Designing a minibinder against an NlpC/P60 family protein

A tryptophan on an exposed β-strand is the landmark of this site on an NlpC/P60 family protein from Pasteurellaceae. The starting design, a 63-residue minibinder, is modelled with its first strand paired to that strand. All structures and binding effects described here come from computation, not from experiment.

Target sequence: ESEKGLPYLSTADRECQVRTGLDFWLVVNGEIKPFRNIPPLLGRTFENNKQDCRNIILDSYMLSGLALPDDSVYDFNWFEHANLYEEGMRHCGFMEVEWDKPLQLGDVVLLQIGAKVANHAGIYLDNQMMLHHSQHRLSARVPYDGFWLKSTHSVWRVKQWQQLHFTAILNDLAMSQ

Starting binder: MDKIIFVFLSEKDSIEEAKKLIEEYLKKKGLPPIFFDPDGDEEDKGRILQIIIKSDDLKKLKK

Backbone model:
Amino acid sequence: ESEKGLPYLSTADRECQVRTGLDFWLVVNGEIKPFRNIPPLLGRTFENNKQDCRNIILDSYMLSGLALPDDSVYDFNWFEHANLYEEGMRHCGFMEVEWDKPLQLGDVVLLQIGAKVANHAGIYLDNQMMLHHSQHRLSARVPYDGFWLKSTHSVWRVKQWQQLHFTAILNDLAMSQ
Amino acid sequence: MDKIIFVFLSEKDSIEEAKKLIEEYLKKKGLPPIFFDPDGDEEDKGRILQIIIKSDDLKKLKK
């Protein structure tokens, strides 16, 4: 069950949600906060447009209290023709973090891997880790260093960052520990 | 398949006010409010509501 009065799900709430398979809504401070049933953030099998690098970000932000727009559908090779990730970040209300500023929990890392534009994304966690979901891989946390740091195109922070509850991401991740 | 939603109420919210909020939310989406009260009454049962959305109406929940 959720903690009293908190507008996000605890680890126990997420365990219950995964077990039941139900959507959970919280009524808090005269508002309805919907939390769709989603798979745990770790260990997802990859399925383009359904369980992929973008969807793990959408689901993580939903758990944190912000429903990002989800009406974009990308062709498999979209990155060869357009810079959709950068435009998507601006459209969703993100601002680019300057390269010399420290990363914060919830920042979105855009990555450029074998392409002319950003074609992958992850969420920066605390402890210099990044949550992401690569094609042909289970979703996972990785150290944000080496290859991942070198592949970084840009880093983005949502305008509502101070109002969101990114602890909800950590609560979900704790189910898998 | 019909969708079941669990709604958790904070101690500050009255059950009547919460049902009204839920009814208004669903009405805006063109959905009838179908509440289900769980059996086996304990003190905390009044703080959890169940809503049923019929399978034919599920598209109305989408944004």

Each variant is compared with the parent sequence, the best design up to that point. Target residues are labelled as such, and all others belong to the binder.

1. Leu21→Glu + Leu26→Asp puts two acids in the first helix, where Leu21 rests against target Gly30 and Leu26 grazes target Trp25. Computed binding drops sharply, and the variant has no reliable pose. Charges are costly to bury, so they may disturb either the interface or the helix's own packing.

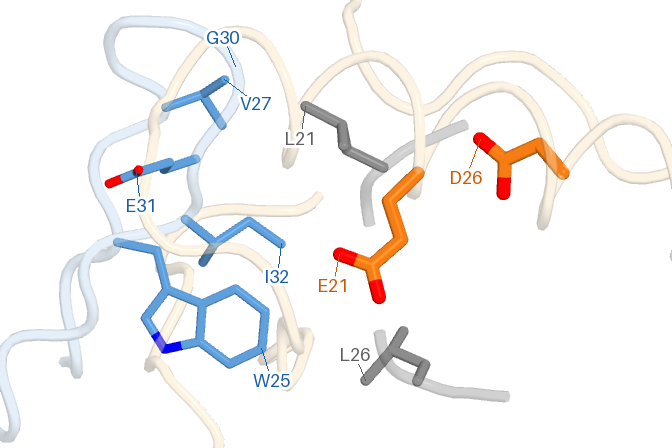
Leu21→Glu + Leu26→Asp is laid onto the parent's pose near target Trp25 and Gly30, with old side chains gray, new ones orange and target residues blue. The close-ups each come from a single predicted structure, whose polar contacts are dashed; the description keeps to bonds found in a majority of the models.

2. Leu21→Trp + Ile22→Val + Ile51→Leu keeps three positions hydrophobic. Leu21 meets target Gly30, Ile22 brushes target Trp25 and Ile32, and Ile51, on the second strand, lies against that tryptophan. The predicted loss is large, and the complex cannot be modelled with confidence. Shape probably matters here as well as hydrophobicity, though no single mutation can be blamed.

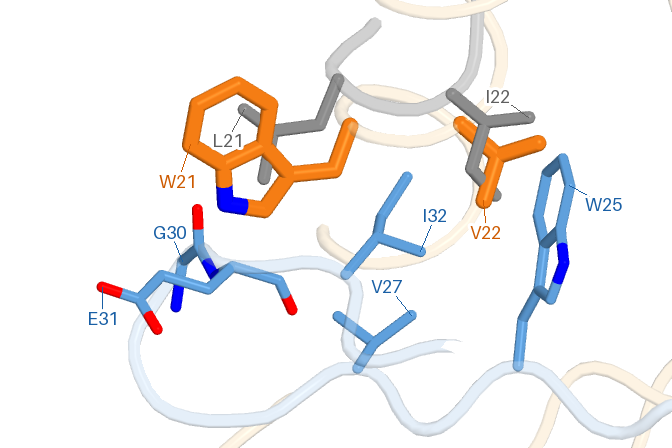
Leu21→Trp and Ile22→Val are shown with target Trp25, Val27, Gly30, Glu31 and Ile32.

3. In Leu9→Phe + Tyr25→Phe, the original leucine touches target Val27 and the tyrosine touches target Trp25 and Ile32. This variant is expected to be a weaker binder. Both new rings keep those partners, but Phe8 loses target Leu26. Extra bulk at position 9 may shift the strand, or the tyrosine hydroxyl may be missed.

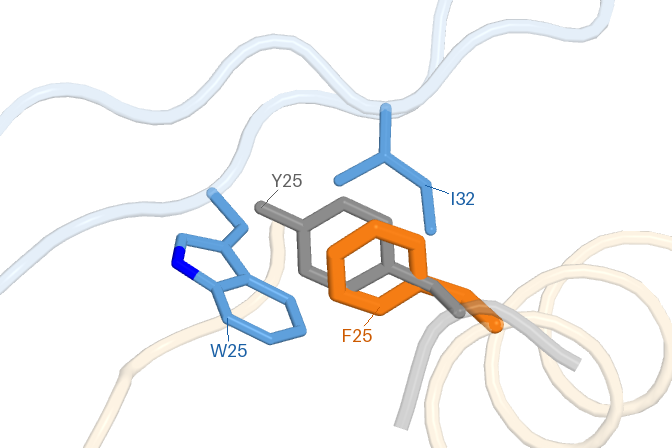
Tyr25→Phe appears beside target Trp25 and Ile32.

4. Next comes Phe8→Ile + Glu11→Lys + Gly46→Asn. Phe8 lies on target Phe24 and Leu26 and makes backbone hydrogen bonds to target Trp25 and Val27, while the two loop residues have no steady partner. Computed binding goes up, and this becomes the parent sequence. Ile8 keeps the old contacts and adds target Asp13, whereas Asn46 makes none. Lys11 forms a salt bridge with target Glu3 and a backbone hydrogen bond with target Ser2, which Ser10 now also engages. Charge reversal near a glutamate and a strand-favoring isoleucine are both plausible contributors.

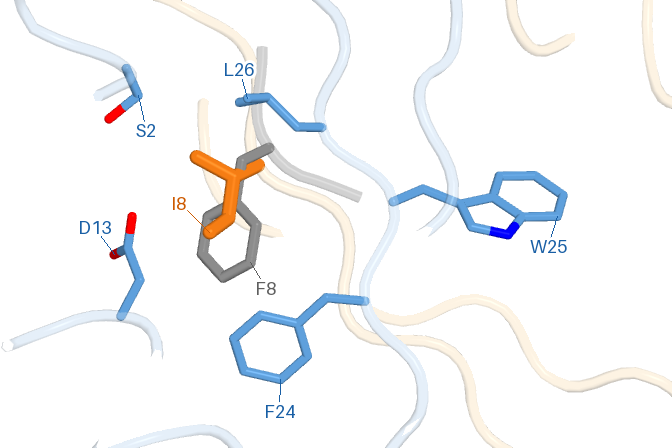
Phe8→Ile is drawn with target Ser2, Asp13, Phe24, Trp25 and Leu26.

5. Ile4→Pro + Ser10→Ala alters both ends of the paired segment. Ile4 touches target Leu22, and Ser10 hydrogen-bonds to the backbone of target Ser2 and Val27. The variant comes out far behind in the prediction, with no dependable pose. Proline fits poorly in strands and alanine has no hydroxyl to bond with, so either could loosen the pairing.

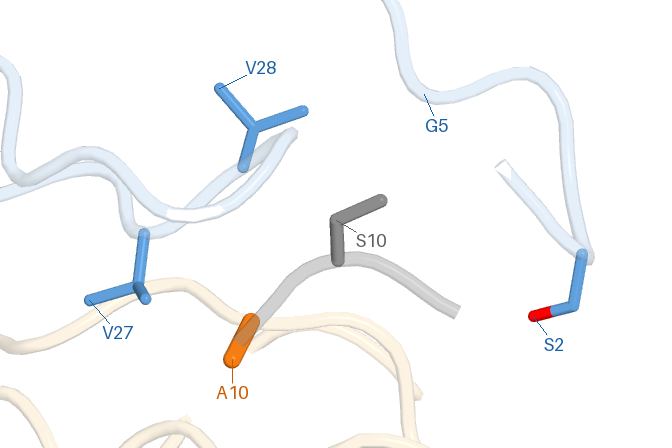
Ser10→Ala is shown among target Ser2, Gly5, Val27 and Val28.

6. Of the residues replaced in Ile5→Val + Pro33→Val + Ile53→Val, only Ile5 steadily touches the target, at its Trp25. The mutations are predicted to destabilize the complex greatly. Val5 still reaches the tryptophan and adds target Asp23, but Lys3 loses its salt bridge to that aspartate, and Ser10 its hydrogen bond to target Ser2. A subtle change in the binder's fold could be responsible.

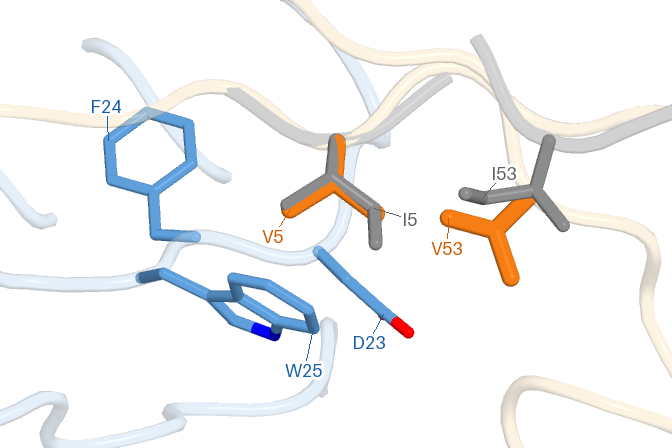
Ile5→Val and Ile53→Val are pictured with target Asp23, Phe24 and Trp25.

7. Asp13→Val + Ile22→Ala replaces an aspartate that touches target Val28 and hydrogen-bonds to the backbone of target Asn29 and Gly30, plus an isoleucine resting on target Val27. Computed binding is essentially unchanged, and the parent stays. Val13 now covers target Val27, while Ala22 only skims target Ile32. Ser10 bonds to the backbone of target Val27 in place of target Ser2. New contacts may offset the lost ones.

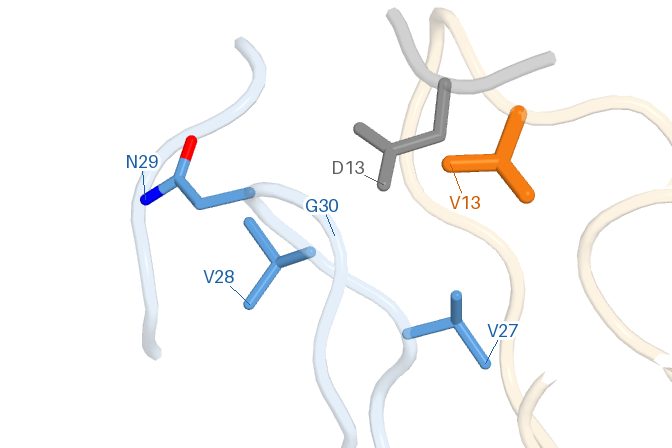
Asp13→Val appears with target Val27, Val28, Asn29 and Gly30.

8. In Phe6→Lys + Asp39→Gln, the outgoing phenylalanine contacts target Leu22 and Phe24 and pairs through its backbone with target Asp23 and Trp25. Asp39 has no steady partner. The result is a predicted gain, and the variant is the new parent sequence. Lys6 keeps the pairing and target Phe24 but gives up target Leu22, Gln39 stays clear of the target, and Ile22 gains target Ile32. Both mutations make the binder more positive, which may suit the site's acidic residues, although neither forms a salt bridge.

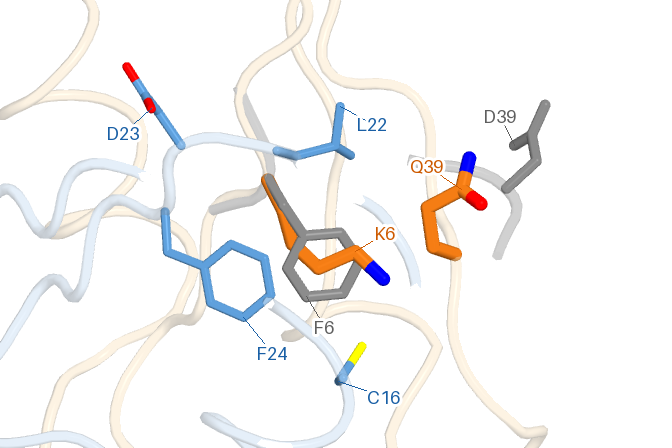
Phe6→Lys and Asp39→Gln are shown with target Cys16, Leu22, Asp23 and Phe24.

9. Ile4→Leu + Ser10→Ala + Ile22→Ala changes the residues that meet target Leu22, target Ser2, and target Val27 and Ile32, respectively. A much weaker binder is expected. Leu4 keeps its partner, and Ala22 shifts to target Trp25. Ala10 still pairs with target Val27 but releases target Ser2, while Lys11 and Lys12 let go of target Glu3 and Lys4. The loop seems to lose much of its hold on the target's N-terminal end.

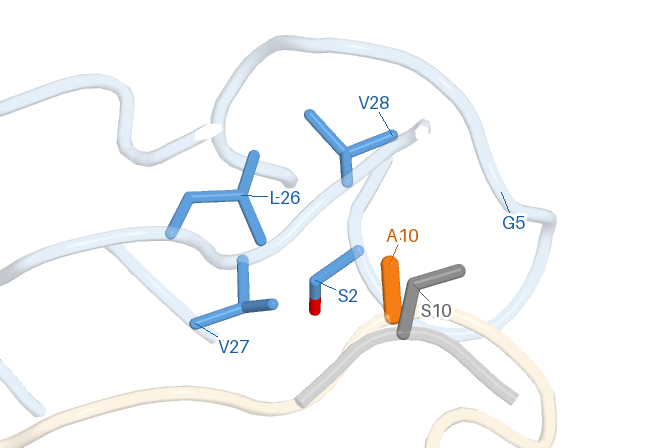
Ser10→Ala is drawn beside target Ser2, Gly5, Leu26, Val27 and Val28.

10. Ser10→Ala + Leu21→Ile + Ile22→Ala combines the same two alanines with a change at Leu21, which in this parent spans target Gly30, Glu31 and Ile32. Computed binding goes down. Ile21 keeps those contacts and adds target Val27, perhaps partly making up for the small Ala22. However, Ala10 retains only its backbone pairing, Leu9 leaves target Val27, and the Lys11 salt bridge disappears again.

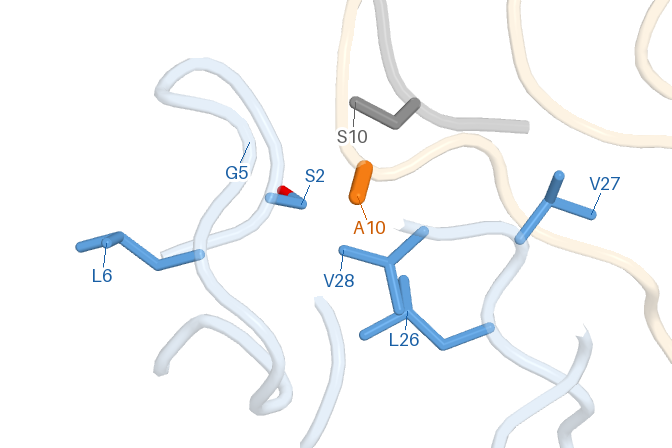
Ser10→Ala is pictured near target Ser2, Gly5, Leu6 and Val27.

11. With Ile8→Leu + Asp13→Val + Lys54→Val, the mutations fall on the contact with target Phe24 and Leu26, the hydrogen bonds to target Asn29 and Gly30, and a position with no steady partner. The predicted loss is large. Leu8 trades target Leu26 for target Asp13, Val13 moves onto target Val27, and the Lys11 salt bridge breaks. Since variant 7 tolerates Val13, leucine's different branching is a reasonable suspect, though Val54 cannot be excluded.

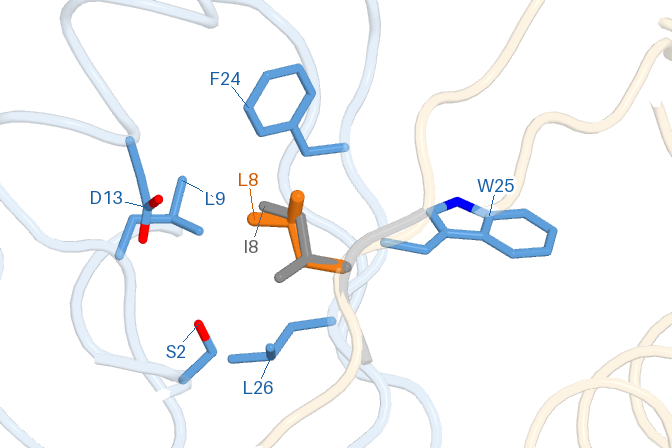
Ile8→Leu is shown with target Asp13, Phe24, Trp25 and Leu26.

12. Ser10→Ala + Ile22→Ala tests the two alanines alone, removing the hydroxyl that bonds to target Ser2 and the bulk against target Val27 and Ile32. The pair falls far behind in the prediction. Ala10 touches target Gly5, Leu26 and Val28, Ala22 makes only glancing contacts, and Lys11 loses its bonds to target Ser2 and Glu3. Ala22 is tolerated in variant 7, albeit with Val13 and an earlier parent, so losing the serine is the likelier cause.

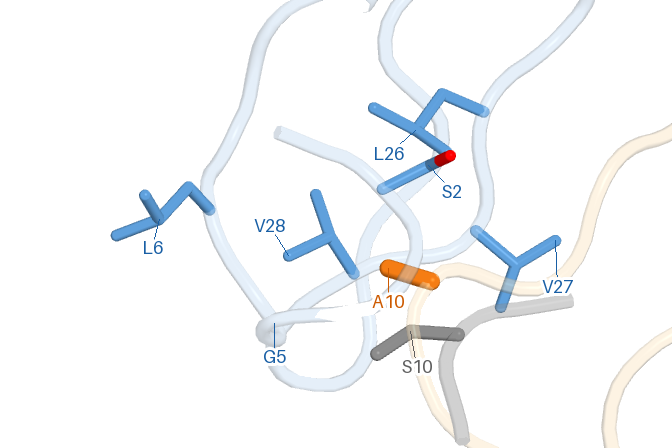
Ser10→Ala appears among target Ser2, Gly5, Leu26 and Val28.

13. Ile4→Leu + Ile53→Val makes conservative swaps at a residue touching target Leu22 and at one with no steady target contact. The prediction barely moves, and the parent is kept. Leu4 takes over the same contact, and Val53 makes none. These mutations are therefore unlikely to explain the predicted losses in variants 6 and 9.

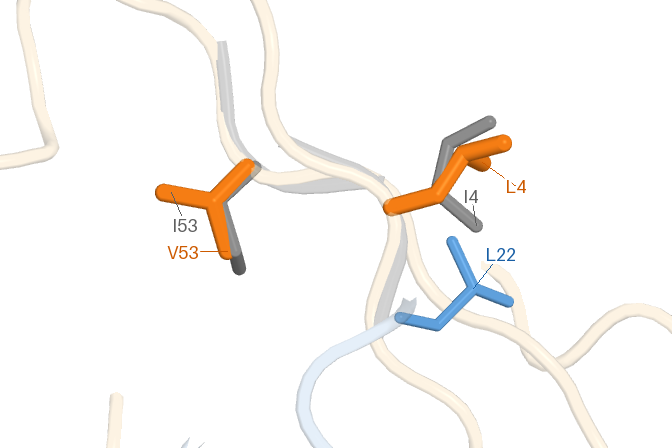
Ile4→Leu and Ile53→Val are drawn with target Leu22.

14. Ala18→Leu + Ile22→Leu reshapes the helix where both residues meet target Val27, with Ile22 also reaching target Ile32. Computed binding falls steeply. Despite its size, Leu18 only grazes target Val27, and Leu22 leaves it for target Trp25. Ser10 loses its hydrogen bonds to target Ser2 and Val27. Crowding may push the helix and neighboring loop out of position.

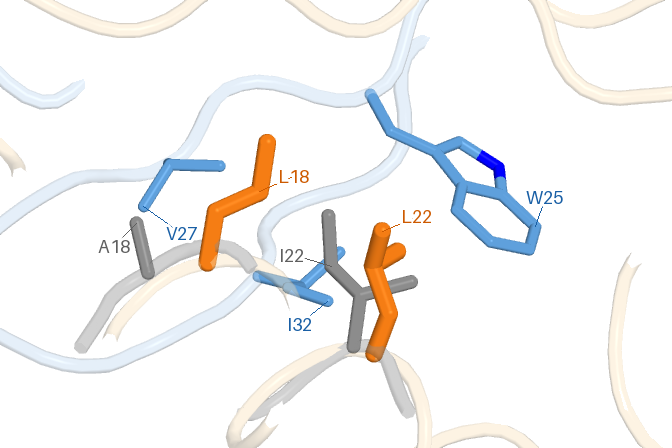
Ala18→Leu and Ile22→Leu are shown against target Trp25, Val27 and Ile32.

15. Ile5→Met + Asp13→Ile replaces a neighbor of target Trp25 and the aspartate bonded to target Asn29 and Gly30. The variant is predicted to bind about as well as the parent, which is retained. Met5 touches target Asp23 and Trp25, and Ile13 settles on target Val27. Lys11 loses its salt bridge, but Arg47 forms one with target Asp13, possibly in compensation.

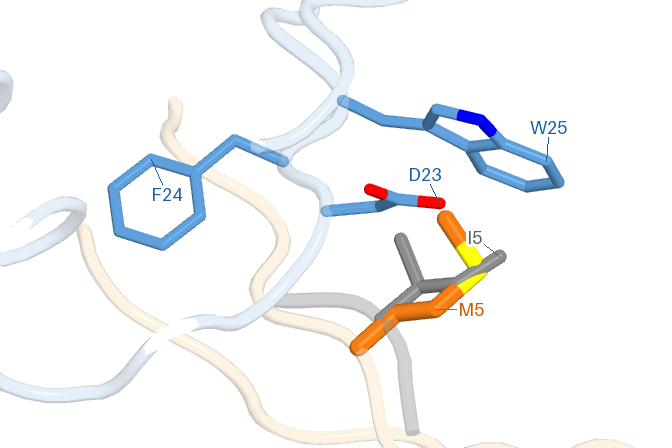
Ile5→Met is pictured with target Asp23, Phe24 and Trp25.

16. In Lys11→Tyr + Leu21→Thr, the lysine starts out bonded to target Ser2 and Glu3, and the leucine covers target Gly30, Glu31 and Ile32. The pair is predicted to destabilize the complex severely. Tyr11 touches only target Lys4, Thr21 swaps target Ile32 for target Val27, and Ser10 detaches from target Ser2. Losing a complementary charge and a hydrophobic contact together probably weakens two regions at once.

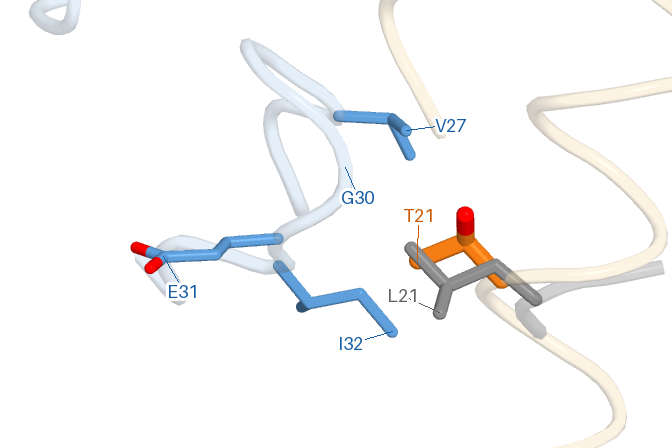
Leu21→Thr appears beside target Val27, Gly30, Glu31 and Ile32.

17. Lys12→Ser + Leu21→Phe shortens a side chain lying along target Lys4 and Gly5 and enlarges the one over target Gly30, Glu31 and Ile32. This variant is expected to be a far weaker binder. Phe21 keeps the leucine's partners, but Ser12 has no steady contact, and Ser10 loses its bonds to target Ser2 and Val27. Either the shorter side chain or the bulkier ring could unseat the loop.

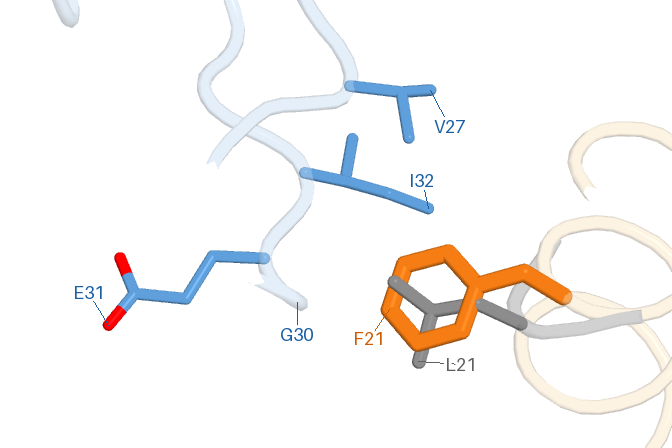
Leu21→Phe is drawn with target Val27, Gly30, Glu31 and Ile32.

18. Ile8→Trp + Tyr25→Val enlarges the residue on target Phe24 and Leu26 and shrinks the one on target Trp25 and Ile32. The outcome is a large predicted loss. Trp8 keeps its partners and reaches target Ser2, from which Ser10 and Lys11 lose their hydrogen bonds. Val25 no longer touches target Trp25. The new indole may displace the loop while the valine leaves the target's tryptophan less covered.

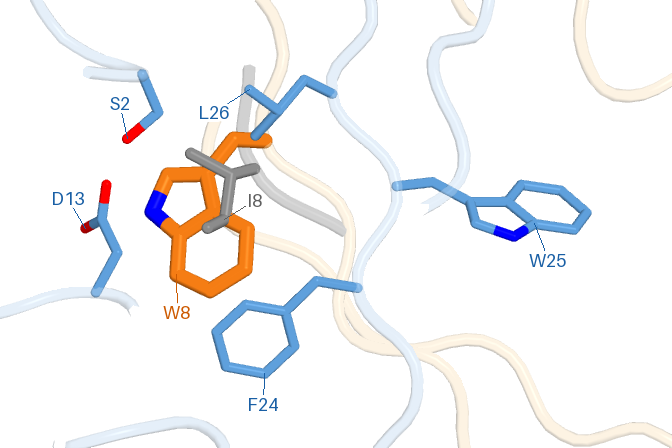
Ile8→Trp is shown among target Ser2, Asp13, Phe24, Trp25 and Leu26.

The best design overall is variant 8, which carries Phe6→Lys + Phe8→Ile + Glu11→Lys + Asp39→Gln + Gly46→Asn. Its interface is confidently modelled, and it is expected to be a much stronger binder than the starting design.

Final binder: MDKIIKVILSKKDSIEEAKKLIEEYLKKKGLPPIFFDPQGDEEDKNRILQIIIKSDDLKKLKK

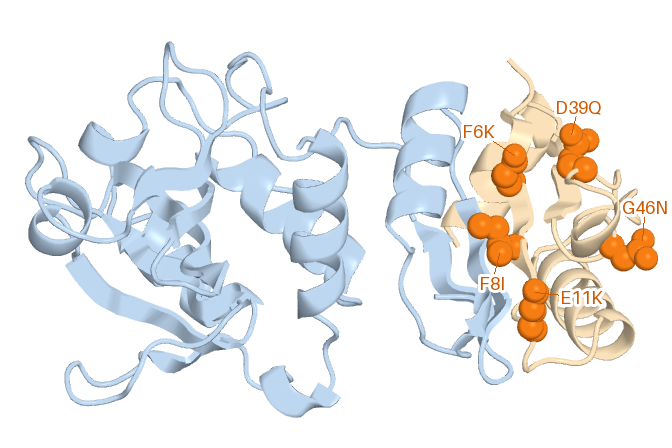
The final complex has the target in pale blue, the binder in pale orange, and side chains that differ from the start as orange spheres.

Against this target, the predictions favor a strand that pairs through positions 6, 8 and 10 with target Asp23, Trp25 and Val27. Lysine is acceptable at 6, isoleucine is preferred at 8, and Lys3 complements target Asp23. In the following loop, they favor serine at 10 and lysines at 11 and 12, reaching target Ser2 through Gly5. They also favor hydrophobic cover, with Ile5, Tyr25, Leu26, Ile51 and Leu61 around target Trp25, and a small Ala18 and mid-sized Leu21 and Ile22 over target Val27, Gly30 and Ile32.

There appears to be room for leucine at 4, methionine at 5, and valine or isoleucine at 13. The predictions discourage proline in the pairing strand, alanine at 10, leucine or tryptophan at 8, extra bulk at 18, and charged, polar or aromatic residues at 21. Because every variant combines mutations, these preferences for individual positions remain inferences.